The binder covers a mostly helical surface of a bacterial NAD-dependent epimerase/dehydratase domain-containing protein, where hydrophobic side chains lie among charged and polar ones. All structures and outcomes here are predictions from modelling, untested by experiment.

Target sequence: MKILVTGASSRLAQAVVAELGQEHSLRLMEGVPVTPPEKTESVQGSLLNPDDAWRAVRGMEAVIHTGEPPPDLPEGGLARDQALLDLATRGTHNLFKAAVEAGVRRLLYAGALAVFSPYPDDVYISELWKPLPTPEMGEMSRYLGEQVCREFARDYTVTATSLRLGKLTLEEEVAGQTPDLMWLDLRDAAQAFRCALGRDNGRDVSWTRRWAVCHVGADIPNPKYLTSQALTNMGYKPAHNFRANWTKQTTKMSP

Starting binder, 64 residues: MSRWRFPRRGNETPTERALADLLEATLDEIEEELENVDPEENPERYEKLRAIRRALISFLRELA

Folding the sequences together gives this model.
Amino acid sequence: MKILVTGASSRLAQAVVAELGQEHSLRLMEGVPVTPPEKTESVQGSLLNPDDAWRAVRGMEAVIHTGEPPPDLPEGGLARDQALLDLATRGTHNLFKAAVEAGVRRLLYAGALAVFSPYPDDVYISELWKPLPTPEMGEMSRYLGEQVCREFARDYTVTATSLRLGKLTLEEEVAGQTPDLMWLDLRDAAQAFRCALGRDNGRDVSWTRRWAVCHVGADIPNPKYLTSQALTNMGYKPAHNFRANWTKQTTKMSP
Amino acid sequence: MSRWRFPRRGNETPTERALADLLEATLDEIEEELENVDPEENPERYEKLRAIRRALISFLRELA
């Protein structure tokens, strides 16, 4: 399959390239120059420019939109917040509009479990629960980008999938730390995208079947976030579940 | 109640219409939050809400 991966300088995109690059033909997009792996092409451009979005998507069969910002944004303050929000809204819209107009049938988005952060610890949150994003830019931008993604399933014969990812890390990087219920290894996040590529519901009469949301986490007994739908419905089998951290835990589990 | 109504293009897609409706509703929520935030007491939250408001208005104008 010919797949565009956005945010190519990000750790998430690098994990996706490592997972998919042997079996698929990848194109990478980023706002700054990147050095692609052998036999992989790249496009430098901004999603805020519709012509750049068109150059990135033409000839592709699927889009994996990581929503990861380019590395050259301001480090903080209002300028950074504005850029993140613009990329998440107008940028995501430009990308998916160009993609559907170019005949792309699979749209995949990296959502975030963090959109549920205001919920108390004594509830059990499924994919059917309403997101409650705070005005934190990471949460708000992921929420808005997911809403943009969803609306393309209404109008177009596309399969649209949002993977609401946990906190991305590597199992090795958190060795010895108190475990976190939201940890998700980058390699397993990439596997979830590989599994989600198997969805092909774009010709379904009901737009609610063309659209899917899936919570993606480690395979742990999670008391707050229901993440088992990916295991049972997508063939997702995470290999990095932070077992050393959980078996060495001498304090109660984080919520 | 929405306080914001943006003119719609005659050639807007159903996707663009649905996004504009969502953004107008979100903008109303942000305006209500801004009315209840003391900028001297919580300046960081005030500035975050203003950034969100600005981005929503900008996107609505692009869709119009």

The binder's first helix runs past target Q147, V148, E151 and D155. Its second lies against target P135, M137, M140 and L85 and continues to T89, R90 and H93. Each trial alters the binder and is compared with the parent sequence, the best design so far.

## Trial 1: positions 19 and 52

Changing L to H at position 19 and I to F at position 52 lowers predicted affinity. In the first helix, H19 gives up leucine's contact with target E151 and hydrogen-bonds to target H93. In the second, F52 keeps target M137 and M140 but loses L85 and P135. The flat ring may fit this hydrophobic patch less well than isoleucine, though either substitution could be responsible.

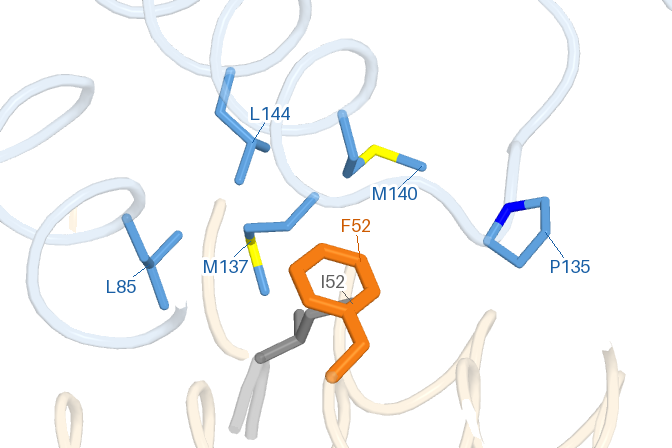
I to F at position 52 near target L85, P135, M137 and M140, with the old side chain gray, the new one orange and target residues blue. Each close-up shows one of several predicted models, with close polar atoms joined by dashes; the text follows the consensus of the predictions, so the two can differ.

## Trial 2: positions 19, 22 and 54

With L to F at position 19, L to I at position 22 and R to F at position 54, the design ranks far lower. The original residues touch target V148 and E151, Q147, and Q82, respectively. The variant cannot be placed reliably on the target, so no new contacts explain the loss.

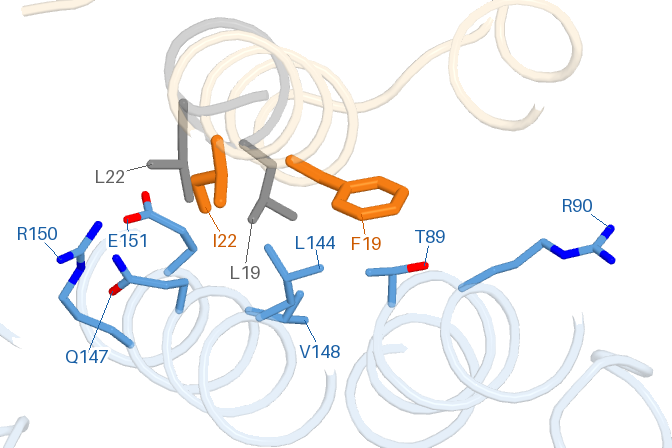
L to F at position 19 and L to I at position 22, with target L144, Q147, V148 and E151.

## Trial 3: positions 15 and 45

T to H at position 15 and R to A at position 45 leave the ranking about the same. H15 keeps hydrogen bonds to target D155 and the E151 backbone and reaches target Y156, but its own backbone no longer bonds to D155. The short A45 loses target P135. Gains and losses may cancel, and the parent sequence stays.

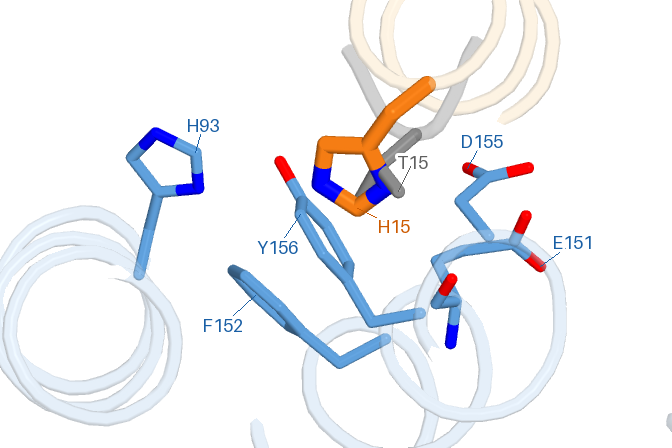
T to H at position 15, with target E151, F152, D155 and Y156.

## Trial 4: position 18

A to E at position 18 is computed to be unfavorable. Alanine rests against target E151, whereas glutamate brings a negative charge close to target D155. The binder shifts, and its P14 loses contact with D155. Repulsion from this acidic patch is the likely cause.

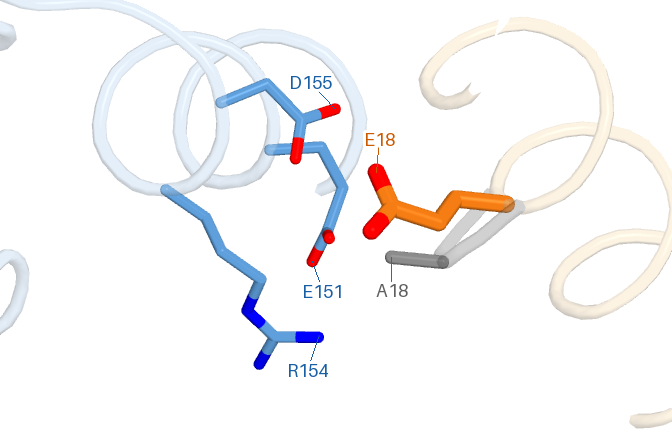
A to E at position 18, with target E151, R154 and D155.

## Trial 5: positions 16, 19 and 45

Combining E to Y at position 16, L to H at position 19 and R to Q at position 45 is predicted to diminish binding greatly. The replaced residues supply a salt bridge to target K97 and contacts with target V148, E151 and P135. The modelled placement is too uncertain to show which change matters.

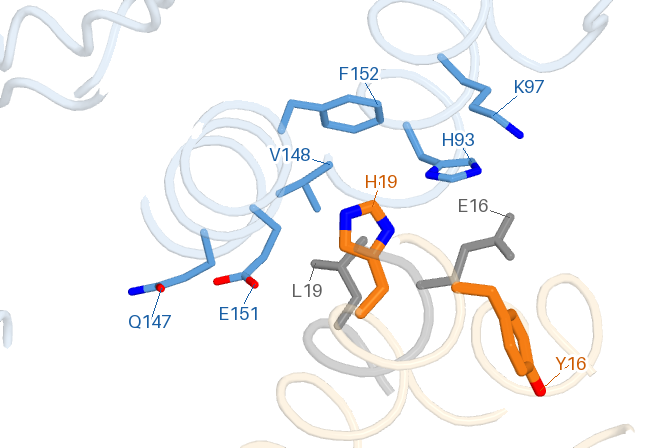
L to H at position 19 and E to Y at position 16, with target H93, K97, V148 and E151.

## Trial 6: positions 22 and 62

L to V at position 22 with E to D at position 62 ranks far higher. The smaller V22 still touches target Q147. Near the end of the second helix, D62 forms a salt bridge with target R90, which glutamate only lay against. The shorter acid may position its charge better, although valine's share is not isolated. Both substitutions enter the parent sequence.

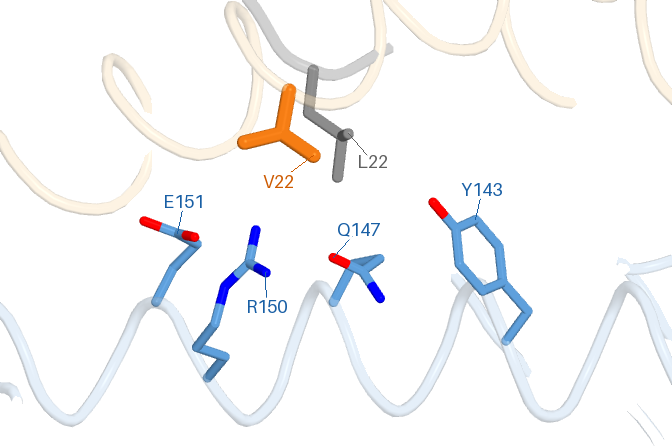
L to V at position 22, with target Y143, Q147, R150 and E151.

## Trial 7: positions 16 and 63

A variant with E to L at position 16 and L to R at position 63 underperforms badly in silico. Both original residues touch target H93. L16 keeps that contact but cannot form glutamate's salt bridge with target K97. R63 leaves H93 and only grazes target R90, where like charges may repel. Either change could contribute.

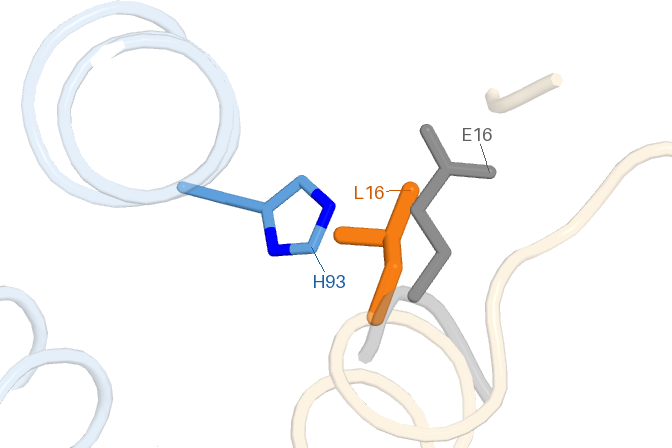
E to L at position 16 beside target H93, with the old binder laid onto the new pose.

## Trial 8: position 51

After A to K at position 51, predicted affinity is much lower. Alanine sits in the second helix just within reach of target L78, Q82 and L85. Lysine finds no stable partner, and binder K48 loses its salt bridge to target D81. A long, positively charged side chain may suit these leucine-lined surroundings poorly and disturb the nearby ion pair.

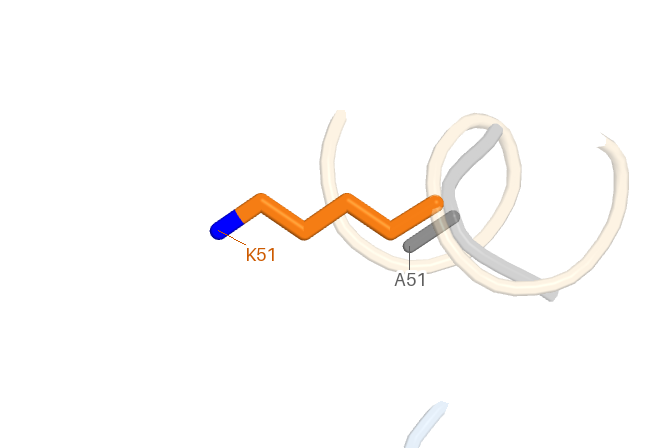
A to K at position 51, with the old binder laid onto the new pose and no target residue close enough to draw.

## Trial 9: position 26

T to I at position 26 is predicted to boost binding. Threonine in the first helix only brushes target Y143 and L144, while isoleucine settles against both. Exchanging a hydroxyl for a larger hydrocarbon group probably buries more nonpolar surface while preserving the branched shape. I26 joins the parent sequence.

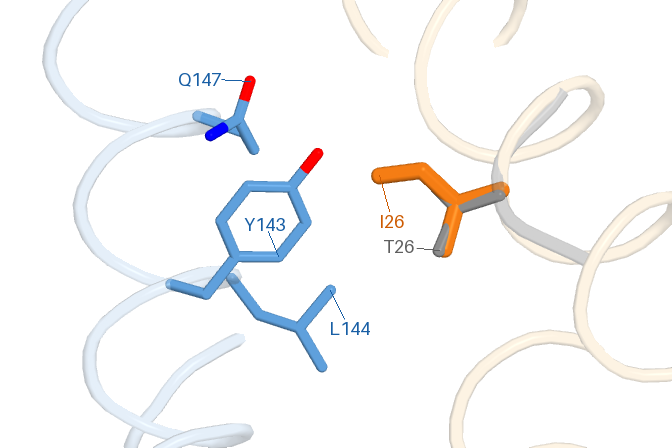
T to I at position 26, with target Y143, L144 and Q147.

## Trial 10: positions 16, 30 and 58

Together, E to I at position 16, I to L at position 30 and S to T at position 58 are computed to be strongly unfavorable. In the parent sequence, E16 touches target H93 and pairs with K97, I30 grazes target M140, and S58 hydrogen-bonds to target R90. No dependable binding geometry emerges for the variant, leaving the cause unresolved.

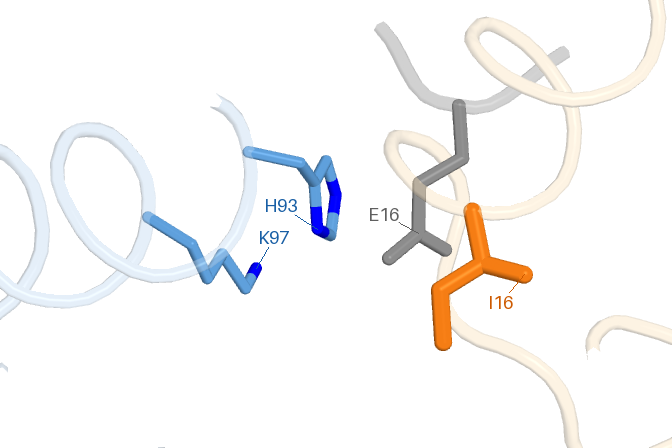
E to I at position 16, with target H93 and K97.

## Trial 11: position 51

A to I at position 51 leaves predicted affinity essentially unchanged. Isoleucine replaces alanine's faint contacts with fuller ones to target L78, D81 and M137, while binder K48 loses some contact with D81. There is evidently room here, which suggests that lysine's penalty comes from charge or length more than bulk. The parent sequence keeps alanine.

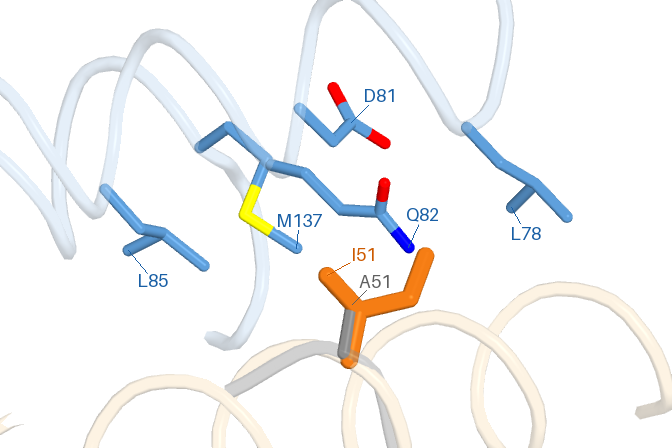
A to I at position 51, with target L78, D81, L85 and M137.

## Trial 12: positions 45 and 62

The design ranks much lower with R to G at position 45 and D to A at position 62. G45 loses target P135, and A62 cannot form the salt bridge to target R90. Since the P135 contact also disappears in trial 3 without a net penalty, the lost bridge is a plausible cause, but glycine could also weaken the helix.

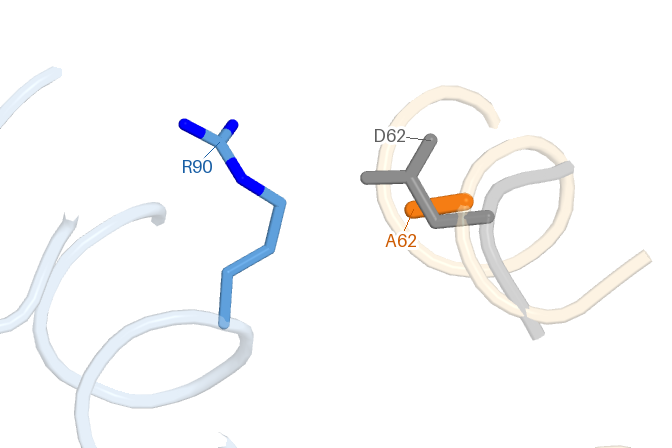
D to A at position 62, with target R90.

## Trial 13: positions 12, 16 and 47

E to M at position 12, E to D at position 16 and E to R at position 47 together outperform the parent sequence in silico. Position 12, in a loop, and position 47, in the second helix, make no lasting target contact before or after. D16 trades the salt bridge with target K97 for a hydrogen bond to target H93, and binder T15 gains one to the target E151 backbone.

The shorter acid may seat the first helix better, though the other substitutions make the binder less negative and could contribute. All three are carried forward.

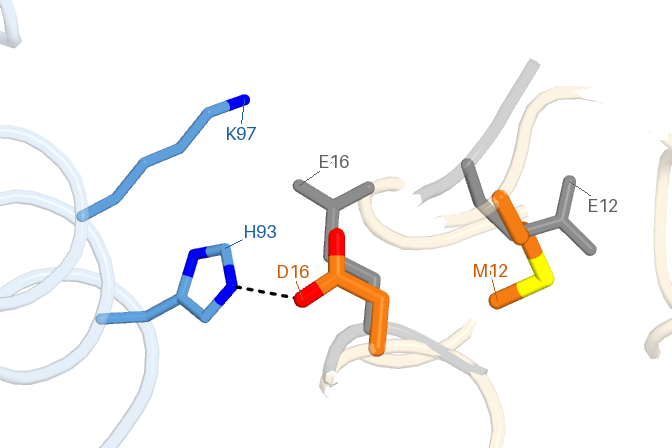
E to D at position 16 and E to M at position 12, with target H93 and K97.

## Trial 14: positions 19, 48 and 56

L to I at position 19, K to Q at position 48 and L to I at position 56 are computed to be roughly neutral. I19 keeps target V148 and E151 but loses Q147. Q48 retains target P135 and M137 without the D81 salt bridge, and I56 draws back from target L144. The contacts do not explain why these losses cost so little. The parent sequence is retained.

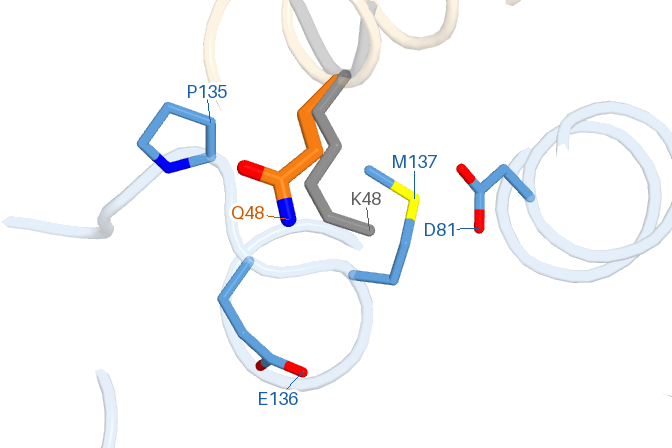
K to Q at position 48, with target D81, P135, E136 and M137.

## Trial 15: positions 19, 45 and 59

Predicted affinity falls sharply with L to M at position 19, R to E at position 45 and F to D at position 59. The variant has no trustworthy modelled placement. F59 normally lies across target T89, R90 and H93, a surface that a small acid would probably cover poorly, but the changes beside target V148 and P135 may matter too.

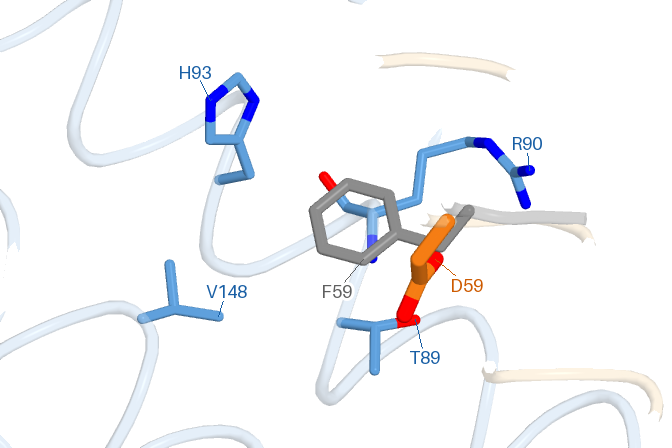
F to D at position 59 near target T89, R90 and H93, with the variant laid onto the earlier design's pose.

## Trial 16: position 49

L to R at position 49 ranks lower. Both side chains reach target P135 from the second helix, but with arginine present, binder R45 loses its contact there. Binder K48 gains a salt bridge to target E136, which does not compensate. The nonpolar proline ring probably suits leucine better than another positive charge.

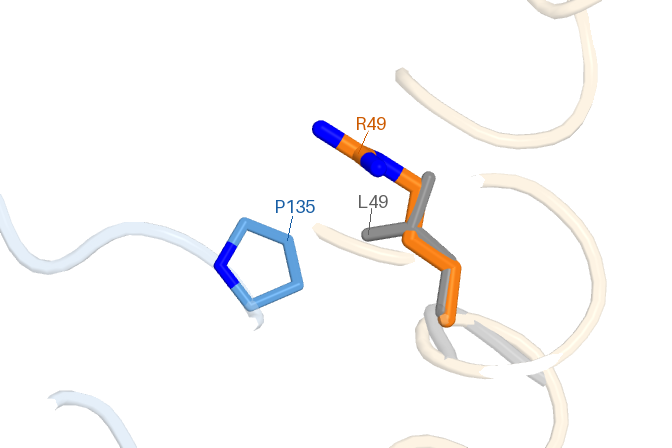
L to R at position 49, with target P135.

## Trial 17: positions 19, 49 and 59

L to Y at position 19, L to F at position 49 and F to W at position 59 are predicted to diminish binding severely. Each enlarges a side chain already touching the target, near V148, P135 and T89, respectively. Crowding is plausible, but the binder's position is too uncertain to confirm it.

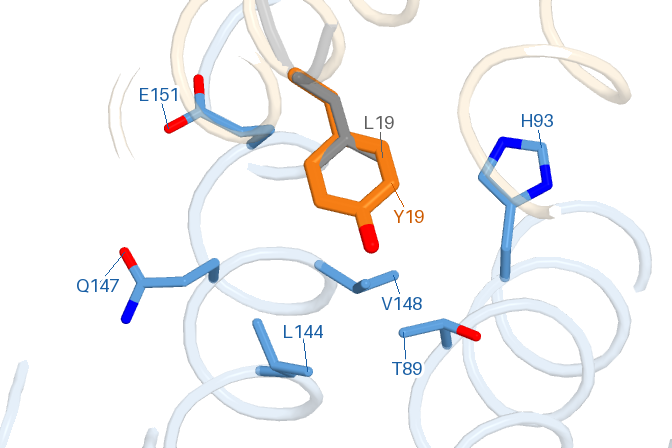
L to Y at position 19 near target Q147, V148 and E151, with the variant laid onto the earlier design's pose.

## Trial 18: positions 18, 55 and 59

With A to P at position 18, A to V at position 55 and F to M at position 59, the design underperforms by a wide margin in silico. P18 largely withdraws from target R154. V55 adds target T89 to its L85 contact, while M59 keeps T89 but loses R90 and H93. The binder shifts, and its T15 loses target E151. Proline may distort the first helix, and methionine lacks the ring's broad face, but their effects cannot be separated.

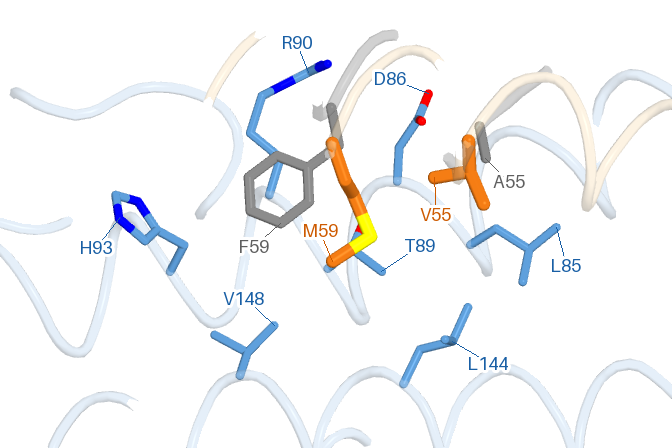
F to M at position 59 and A to V at position 55, with target L85, T89, R90 and H93.

## What the target asks of a binder

The best design comes from trial 13. It carries M12, D16, V22, I26, R47 and D62, ranks far above the start and has a confidently predicted interface.

Final sequence: MSRWRFPRRGNMTPTDRALADVLEAILDEIEEELENVDPEENPERYRKLRAIRRALISFLRDLA

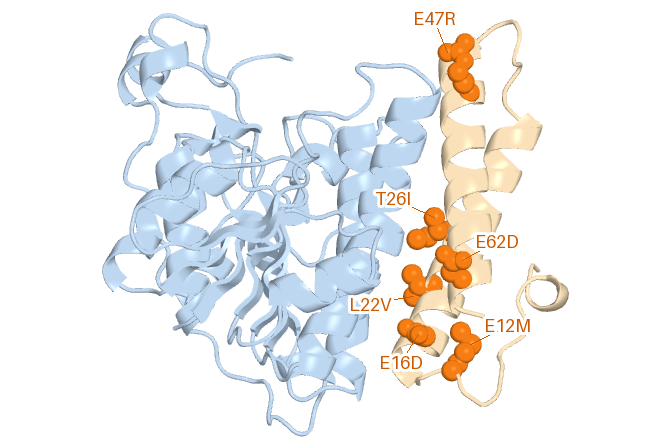
The final complex, with the target pale blue, the binder pale orange and side chains that differ from the start as orange spheres.

The predictions favor a hydrophobic center built from moderately sized side chains. Binder I26 against target Y143 and L144 is the one gain isolated to a single substitution. Around it, L19 and V22 cover target Q147, V148 and E151, while L49, I52, A55 and L56 cover target P135, M137, M140, L85 and L144. Binder F59 spans target T89, R90 and H93.

At the edges, the predictions favor short polar residues: binder D62 and S58 facing target R90, D16 facing H93, and T15 bonding to E151 and D155. Both aspartates arrive with other substitutions, so their individual value is inferred. The salt bridges to target K97 and D81 appear dispensable in the combinations tried.

The clearest changes to avoid are glutamate at binder position 18, lysine at 51 and arginine at 49. With less certainty, because they occur only in combinations, the predictions also disfavor aromatic rings at 19 and 52, hydrophobic residues at 16, and the loss of F59 or D62.